Mutations in a nanobody designed against a DUF2007 domain-containing protein

The starting design is a 116-residue nanobody modelled on a helical face of a DUF2007 domain-containing protein from Spirochaetota. All structures and binding effects here are computed estimates, which only experiments could confirm. Numbering is sequential along each chain.

Target sequence: MKTIYSSAFQDDAVVLLSLLHSAGIEGAIMADKMHSMNPLFSFSSMGFDIIVPDEAEEDALALAKDYRERKIKNHP

Starting nanobody: QVQLVESGGGLVRTGGSLRLSCAASGSIAGPRPRKWYRQAPGLQREWIATILRNGFVDYASSVEGRFTGSRENEETVYLYLNNLEPEDTAVYYCEVYDYRYDEDYWGQGTQVTVSS

The two are predicted to dock like this:
């Protein structure tokens, strides 16, 4: 299993995970326990990681890069 | 050496169709994810589609439903351009990124011109 994406926001990770699943890539979100224990600590550390099987890493990284390029244009 | 070569561009009328090809050779010719971009004069380069190793194709919303990507084999992918409009006029580029070595490869581009 390889981590290919990290986000402070669960909804952000869920959108990319949905894209991975539509592409037939097995993926899961792993939540970081550190963010759960300190509610004021939200921006300097990633709270949600997407992991994929090793054989899917390159495809997943390609989709993650496309997703990053698309997601910001209309709203911070 | 890695080389990407795009071909299949040309002049077509509005509503026309073209098939673009991207052929890879050298150390990066395997079934890596392959991306299509385009750049119109005076504009930033725009991502269009990503063709994965597993055959899945992710499209930009601007071209979804009109363009179709496909993989012919380990070296060659296609981009089928349908229902072309003048705003599709651009140089179309193929790209491969090798995440193992953080290396980015681009072809020379192929010109597509859509007349009204």
């Amino acid at each position: 299993m390889k981590t290919i994406y990290s986000s402070a926001f669960q909804d952000d990770a869920v959108v990319l995970l949905s894209l991975l699943h539509s592409a037939g890539i097995e993926g899961a979100i792993m939540a970081d326990k550190m963010h759960s224990m300190n509610p004021l600590f939200s921006f300097s550390s990633m709270g949600f990681d997407i992991i994929v099987p090793d054989e899917a890493e390159e495809d997943a990284l390609a989709l993650a890069k496309d997703y990053r390029e698309r997601k910001i244009k209309n709203h911070p | 050496q890695v080389q990407l070569v795009e071909s299949g561009g040309g002049l077509v009328r509005t509503g026309g169709s073209l098939r673009l090809s991207c052929a890879a050779s050298g150390s990066i010719a395997g079934p890596r994810p392959r991306k299509w971009y385009r750049q119109a004069p005076g504009l930033q380069r725009e991502w269009i589609a990503t063709i994965l190793r597993n055959g899945f194709v992710d499209y930009a919303s601007s071209v979804e439903g009109r363009f179709t990507g496909s993989r012919e084999n380990e070296e060659t992918v296609y981009l089928y351009l349908n229902n072309l409009e003048p705003e599709d006029t651009a140089v179309y580029y193929c790209e491969v990124y090798d995440y193992r070595y953080d290396e980015d490869y681009w072809g020379q581009g192929t010109q597509v011109t859509v007349s009204s």

The nanobody's CDR1 and CDR2 lie along the target helix that carries Glu58, Asp59 and Asp66, with the nonpolar Leu61, Ala62 and Leu63 among these acids. CDR2 also reaches the target's Ser22 and Ala23 on another helix, while CDR3 meets Leu61 and Ala62. Each mutant is compared with the parent sequence, the best design up to that point.

Threonine in place of Tyr99, in CDR3, leaves predicted affinity about the same. The tyrosine rests on the target's Leu61 and Ala62 and hydrogen-bonds to the Leu61 backbone, whereas threonine only grazes Glu58 and Leu61. A new salt bridge from the nanobody's Asp104 to the target's Lys65 may compensate.

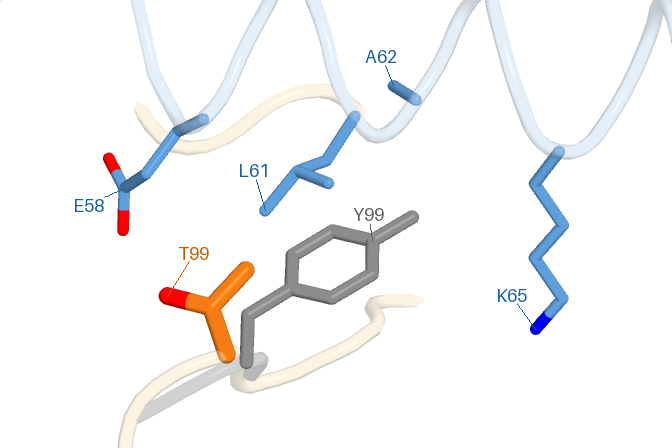
Threonine in place of Tyr99 near target Glu58, Leu61 and Ala62, with the old side chain gray, the new one orange and target residues blue. Dashes in these pictures mark polar contacts in a single prediction; some don't hold up in repeat predictions, and the text doesn't count them.

With leucine in place of Phe56, in CDR2, predicted affinity falls sharply. The ring covers the target's Ser22 and Ala23, but leucine reaches only Ala23, and the nanobody's Tyr99 also loses its hydrogen bond. A broad, flat side chain probably suits these small residues better.

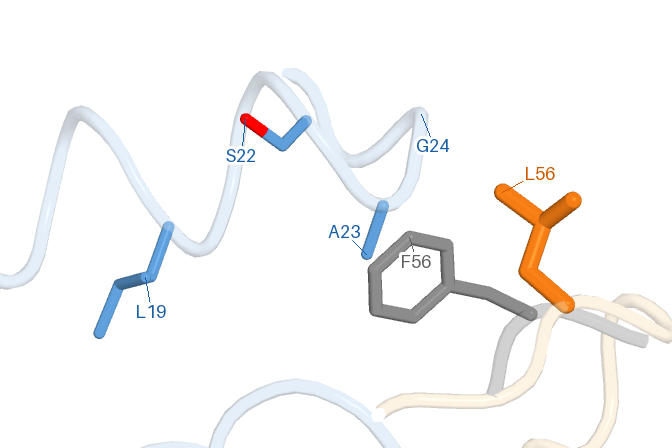
Leucine in place of Phe56, beside target Ser22 and Ala23.

Tryptophan in place of Tyr59, in CDR2, makes little difference to predicted binding. The tyrosine only brushes the target's Arg70 and tryptophan makes no lasting contact, so little seems to be at stake here.

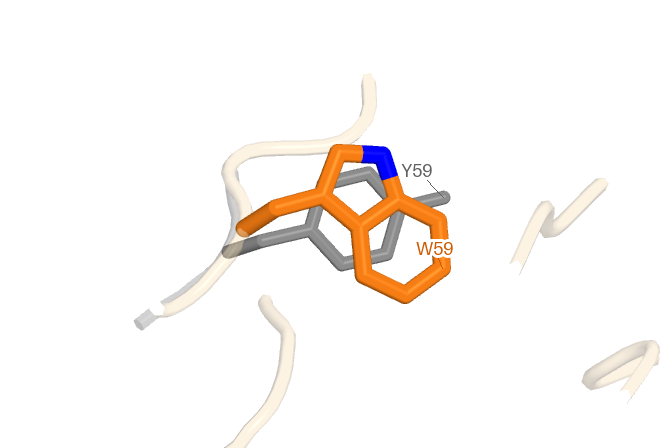
Tryptophan in place of Tyr59, with no target residue close enough to draw.

Lysine in place of Leu52, in CDR2, makes the nanobody much less likely to bind, by the model. Leucine lies against the target's Asp59 and Leu63, and the mutant cannot be placed reliably. Despite the nearby acid, burying a charge beside Leu63 is probably costly.

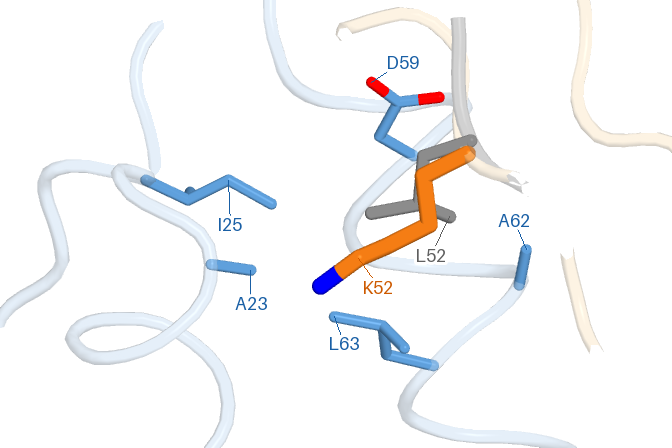
Lysine in place of Leu52, overlaid on the parent's pose near target Asp59 and Leu63.

Phenylalanine in place of Leu52 is predicted to impair binding. The ring keeps leucine's contacts and adds the target's Ala62, but the nanobody's neighbouring Arg53 no longer nestles against Asp59. The site appears to favor a nonpolar side chain of limited bulk.

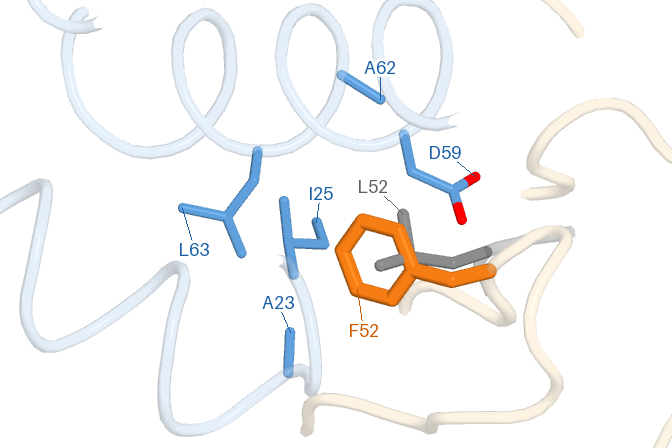
Phenylalanine in place of Leu52, beside target Asp59, Ala62 and Leu63.

Lysine in place of Arg32, in CDR1, barely alters predicted affinity. Both positive side chains form a salt bridge with the target's Glu58, which likely explains the tolerance.

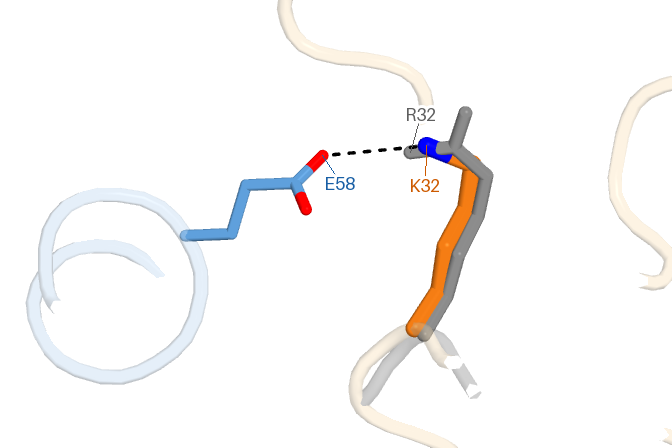
Lysine in place of Arg32, facing target Glu58.

A mutant with isoleucine in place of Thr50, methionine in place of both Leu52 and Phe56, and asparagine in place of Tyr99 is far less likely to bind, by the model. No dependable pose emerges. Isoleucine cannot make the hydrogen bond from Thr50, in CDR2, to the target's Asp66, and two rings leave the interface, but these effects cannot be separated.

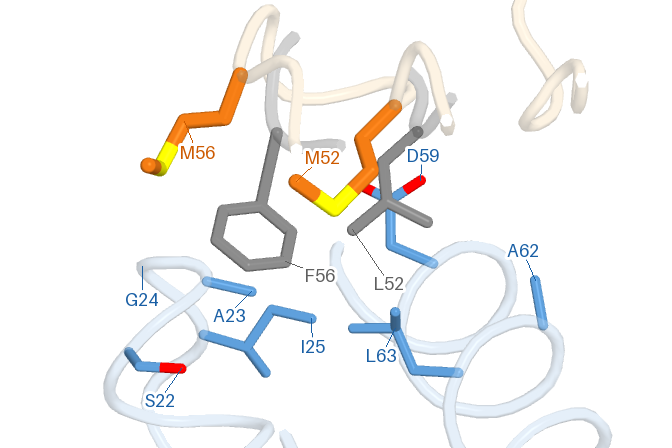
Methionine in place of Leu52 and Phe56, near target Ser22, Ala23, Asp59 and Leu63.

Combining tyrosine in place of Arg32, valine in place of Thr50, leucine in place of Phe56 and phenylalanine in place of Tyr97 is predicted to impair binding severely. The binding mode becomes uncertain. Leucine at 56 is unfavorable even alone, and the mutant also gives up the Arg32 salt bridge and Thr50 hydroxyl. Tyr97, in CDR3, only skims the target's Lys65 in the parent.

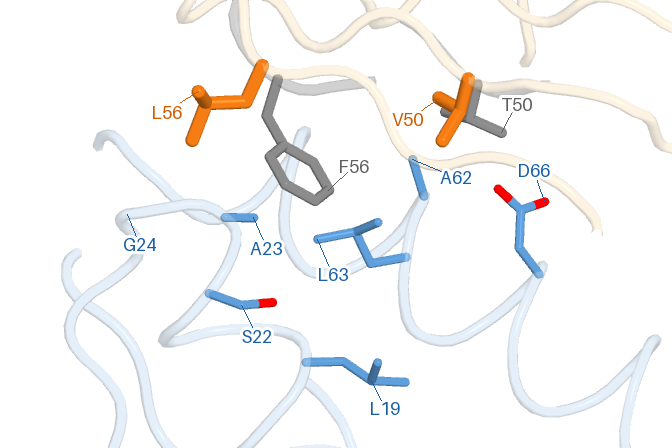
Leucine in place of Phe56 and valine in place of Thr50, near target Ser22, Ala23 and Asp66.

With isoleucine in place of Asn54, in CDR2, predicted affinity falls. The main-chain hydrogen bond to the target's Asp59 survives, but the nonpolar side chain cannot replace asparagine's bond to the Ala23 backbone. The nanobody's Arg53 also trades its salt bridge with the target's Glu58 for a bond to the Glu55 backbone. Either loss could contribute.

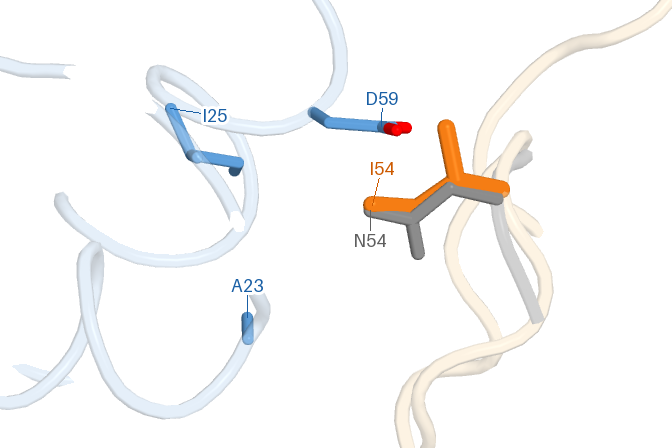
Isoleucine in place of Asn54, beside target Ala23 and Asp59.

Asparagine in place of Arg32 leaves the nanobody about as likely to bind, by the model. The salt bridge to the target's Glu58 dwindles to a glancing contact. It may be dispensable because the nanobody's Arg53 also pairs with Glu58, or because new contacts offset it, including a salt bridge from framework Glu46 to the target's Lys73.

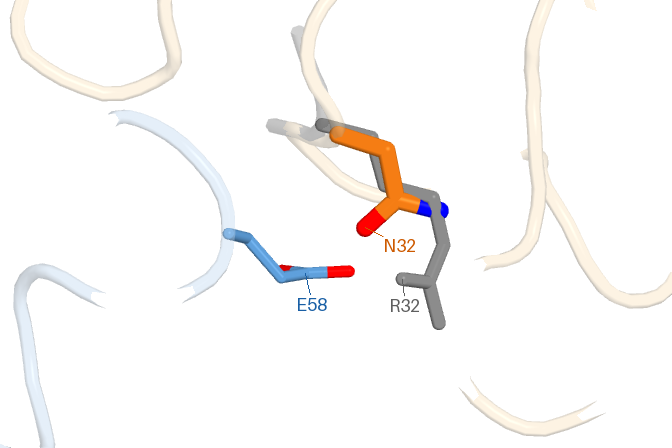
Asparagine in place of Arg32, near target Glu58.

Leucine in place of Tyr99 is predicted to improve binding. It gives up the backbone hydrogen bond and the contact with the target's Ala62, and sits against Glu57 and Leu61. A good nonpolar fit with Leu61, which the shorter threonine hardly reaches, may be the reason. This mutant becomes the parent sequence.

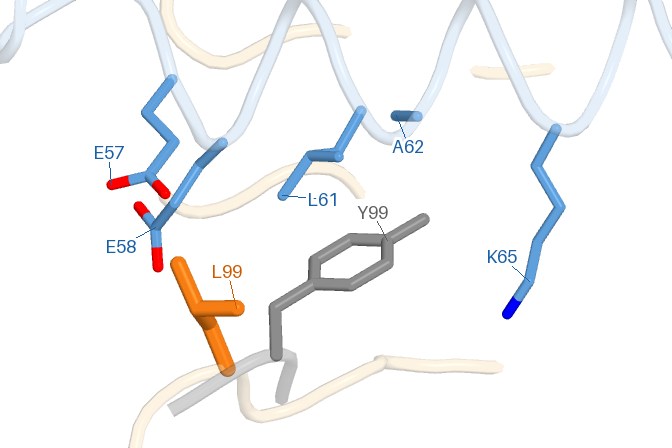
Leucine in place of Tyr99, beside target Glu57 and Leu61.

With lysine in place of both Arg32 and Tyr97, glycine in place of Leu52 and glutamate in place of Asp58, predicted affinity drops steeply. The model finds no reliable arrangement. Glycine removes the side chain that covers the target's Leu63, glutamate keeps a negative charge near Asp66, and lysine at 97 may bring a positive one near Lys65. Only the mutation at 32 is known to be tolerated alone.

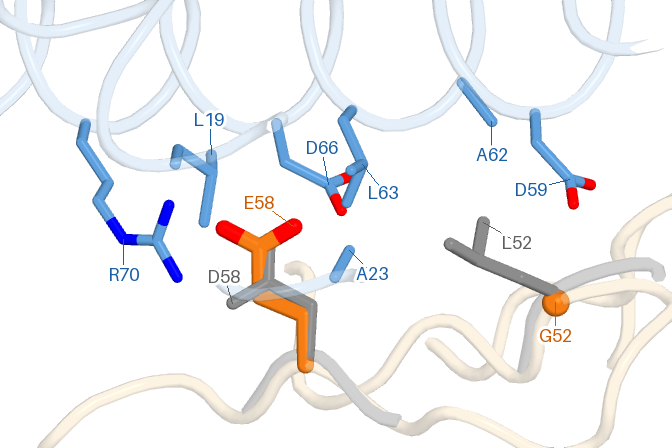
Glutamate in place of Asp58 and glycine in place of Leu52, overlaid on the parent's pose near target Asp59, Leu63, Asp66 and Arg70.

Methionine in place of Lys35, in CDR1, is predicted to impair binding greatly. Lysine forms a salt bridge with the target's Asp66 and hydrogen-bonds to the Ala62 backbone. Methionine is similar in length but holds no persistent contact, suggesting that the charged amino group is what matters.

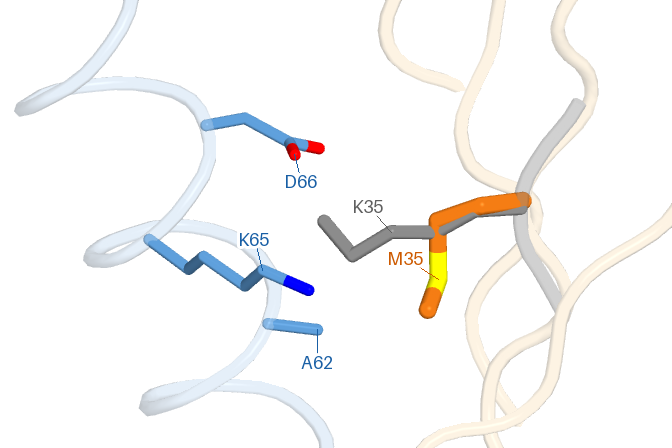
Methionine in place of Lys35, near target Ala62 and Asp66.

Glutamate in place of Leu52, isoleucine in place of Arg53, threonine in place of Asn54 and leucine in place of Phe56 together make binding much less likely, by the model. This rewritten CDR2 has no well-defined position on the target. It puts an acid beside the target's Asp59, removes a salt bridge to Glu58 and repeats the unfavorable leucine at 56, any of which could contribute.

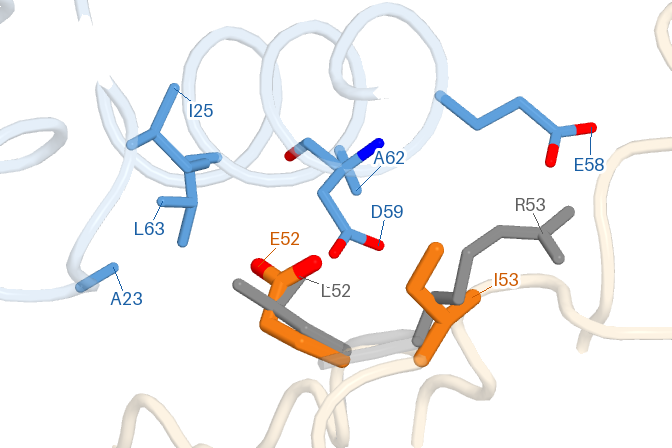
Glutamate in place of Leu52 and isoleucine in place of Arg53, overlaid on the parent's pose near target Glu58, Asp59 and Leu63.

With tyrosine in place of Asp58, in CDR2, predicted affinity rises. The aspartate pairs with the target's Arg70 but lies close to the like-charged Asp66. Tyrosine keeps the contact with Leu63, lies against Asp66 and hydrogen-bonds to it. Turning repulsion into a hydrogen bond apparently outweighs the lost salt bridge and the lost contact between the nanobody's Leu52 and the target's Leu63. The mutation joins Leu99 in the parent sequence.

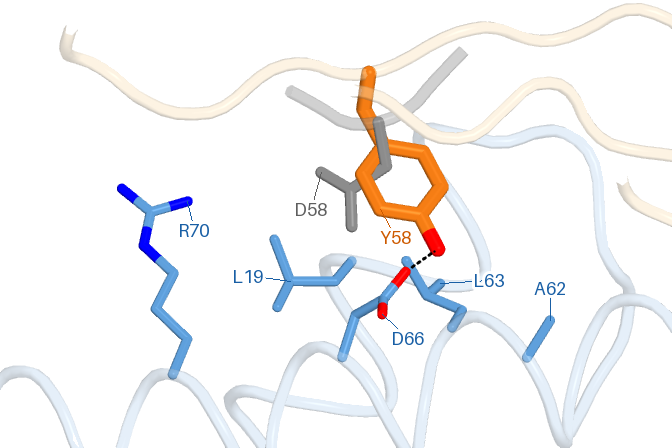
Tyrosine in place of Asp58, beside target Leu63, Asp66 and Arg70.

Tryptophan in place of Thr50 makes the nanobody far less likely to bind, by the model. No trustworthy complex is obtained. The large ring probably cannot fit where threonine's small hydroxyl bonds to the target's Asp66.

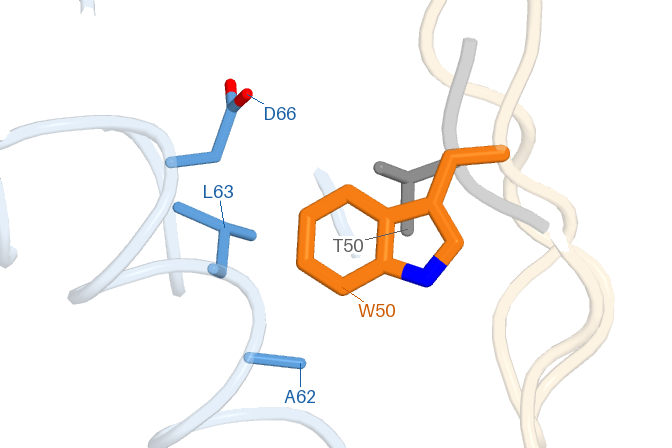
Tryptophan in place of Thr50, near target Ala62, Leu63 and Asp66.

Threonine in place of Val57, in CDR2, has no appreciable effect on predicted binding. The two are similar in shape, and neither stays in contact with the target.

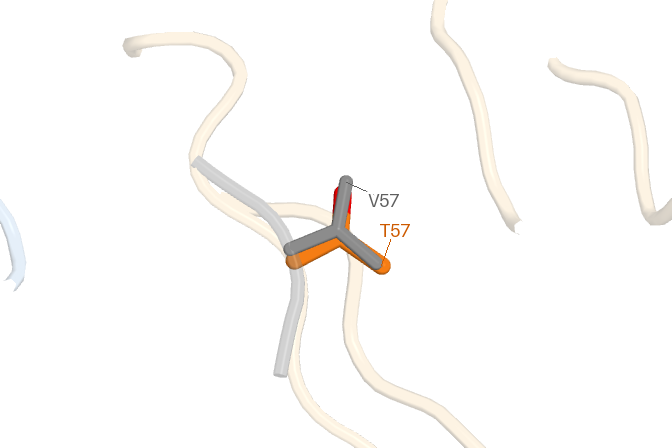
Threonine in place of Val57, with no target residue within drawing range.

With leucine in place of both Phe56 and Tyr58, threonine in place of Tyr59 and aspartate in place of Leu99, predicted affinity falls a long way. The pose is again unresolved. The unfavorable leucine at 56 might suffice, but the mutant also removes tyrosine's hydrogen bond to the target's Asp66 and puts an acid where Leu99 meets Glu57, Glu58 and Leu61.

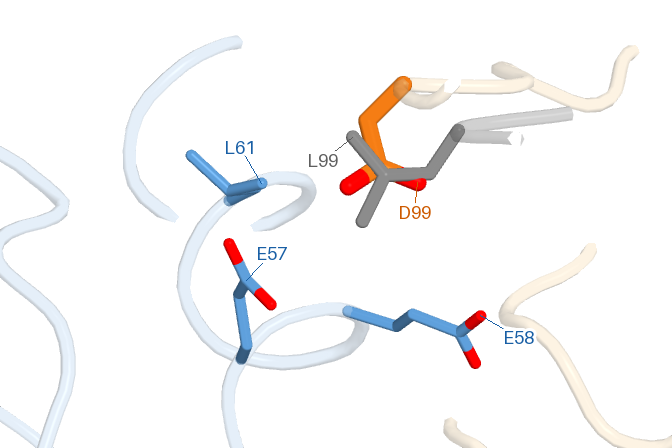
Aspartate in place of Leu99, near target Glu57, Glu58 and Leu61.

Serine in place of Gly30, tryptophan in place of Tyr97, tyrosine in place of Leu99 and valine in place of Glu103 are together predicted to improve binding. Tyr97 has no stable contact in the parent, whereas tryptophan spreads over the target's Leu61, Ala62 and Lys65. The restored Tyr99 keeps leucine's contacts and now hydrogen-bonds to the target's Glu57. Positions 30, in CDR1, and 103, in CDR3, make no lasting contact before or after. The two rings are a plausible source of the gain, though no mutant isolates their effects. All four mutations are kept.

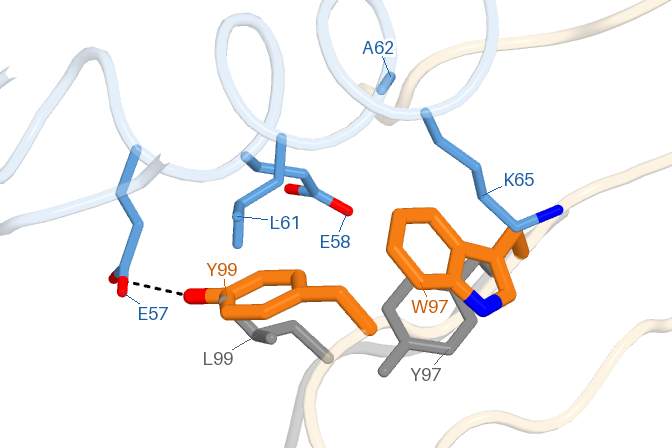
Tyrosine in place of Leu99 and tryptophan in place of Tyr97, beside target Glu57, Glu58, Leu61, Ala62 and Lys65.

This mutant is the best design overall, with a confidently modelled interface and a predicted affinity far above that of the start. It differs from the starting nanobody by Ser30, Tyr58, Trp97 and Val103.

Final nanobody: QVQLVESGGGLVRTGGSLRLSCAASGSIASPRPRKWYRQAPGLQREWIATILRNGFVYYASSVEGRFTGSRENEETVYLYLNNLEPEDTAVYYCEVWDYRYDVDYWGQGTQVTVSS

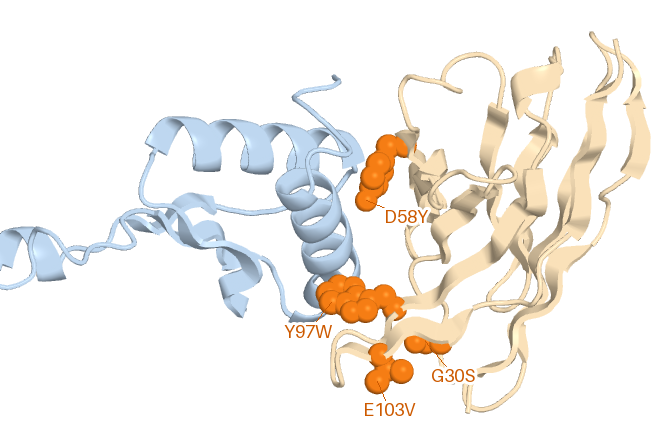
The whole final complex, with the target pale blue, the nanobody pale orange and side chains that differ from the start as orange spheres.

The predictions favor a binder that answers this target's acids with positive or hydrogen-bonding groups and covers the nonpolar surface between them. Around the target's Asp66, they favor lysine at nanobody position 35, a small hydroxyl side chain at 50 and tyrosine at 58. Near the target's Glu58, Asp59, Ser22 and Ala23, they favor keeping CDR2's compact Leu52, positive Arg53, polar Asn54 and aromatic Phe56, although Arg53 is never varied alone. Over the target's Leu61, the best design uses tryptophan at 97 with tyrosine at 99, and leucine at 99 is favorable when 97 is tyrosine. Nanobody positions 32, 57 and 59 tolerate the single mutations tried. The predictions argue against removing the charge at 35, adding bulk at 50 or 52, placing a charge at 52, putting a nonpolar residue at 54, replacing the ring at 56 with leucine, or leaving an acid beside the target's Asp66.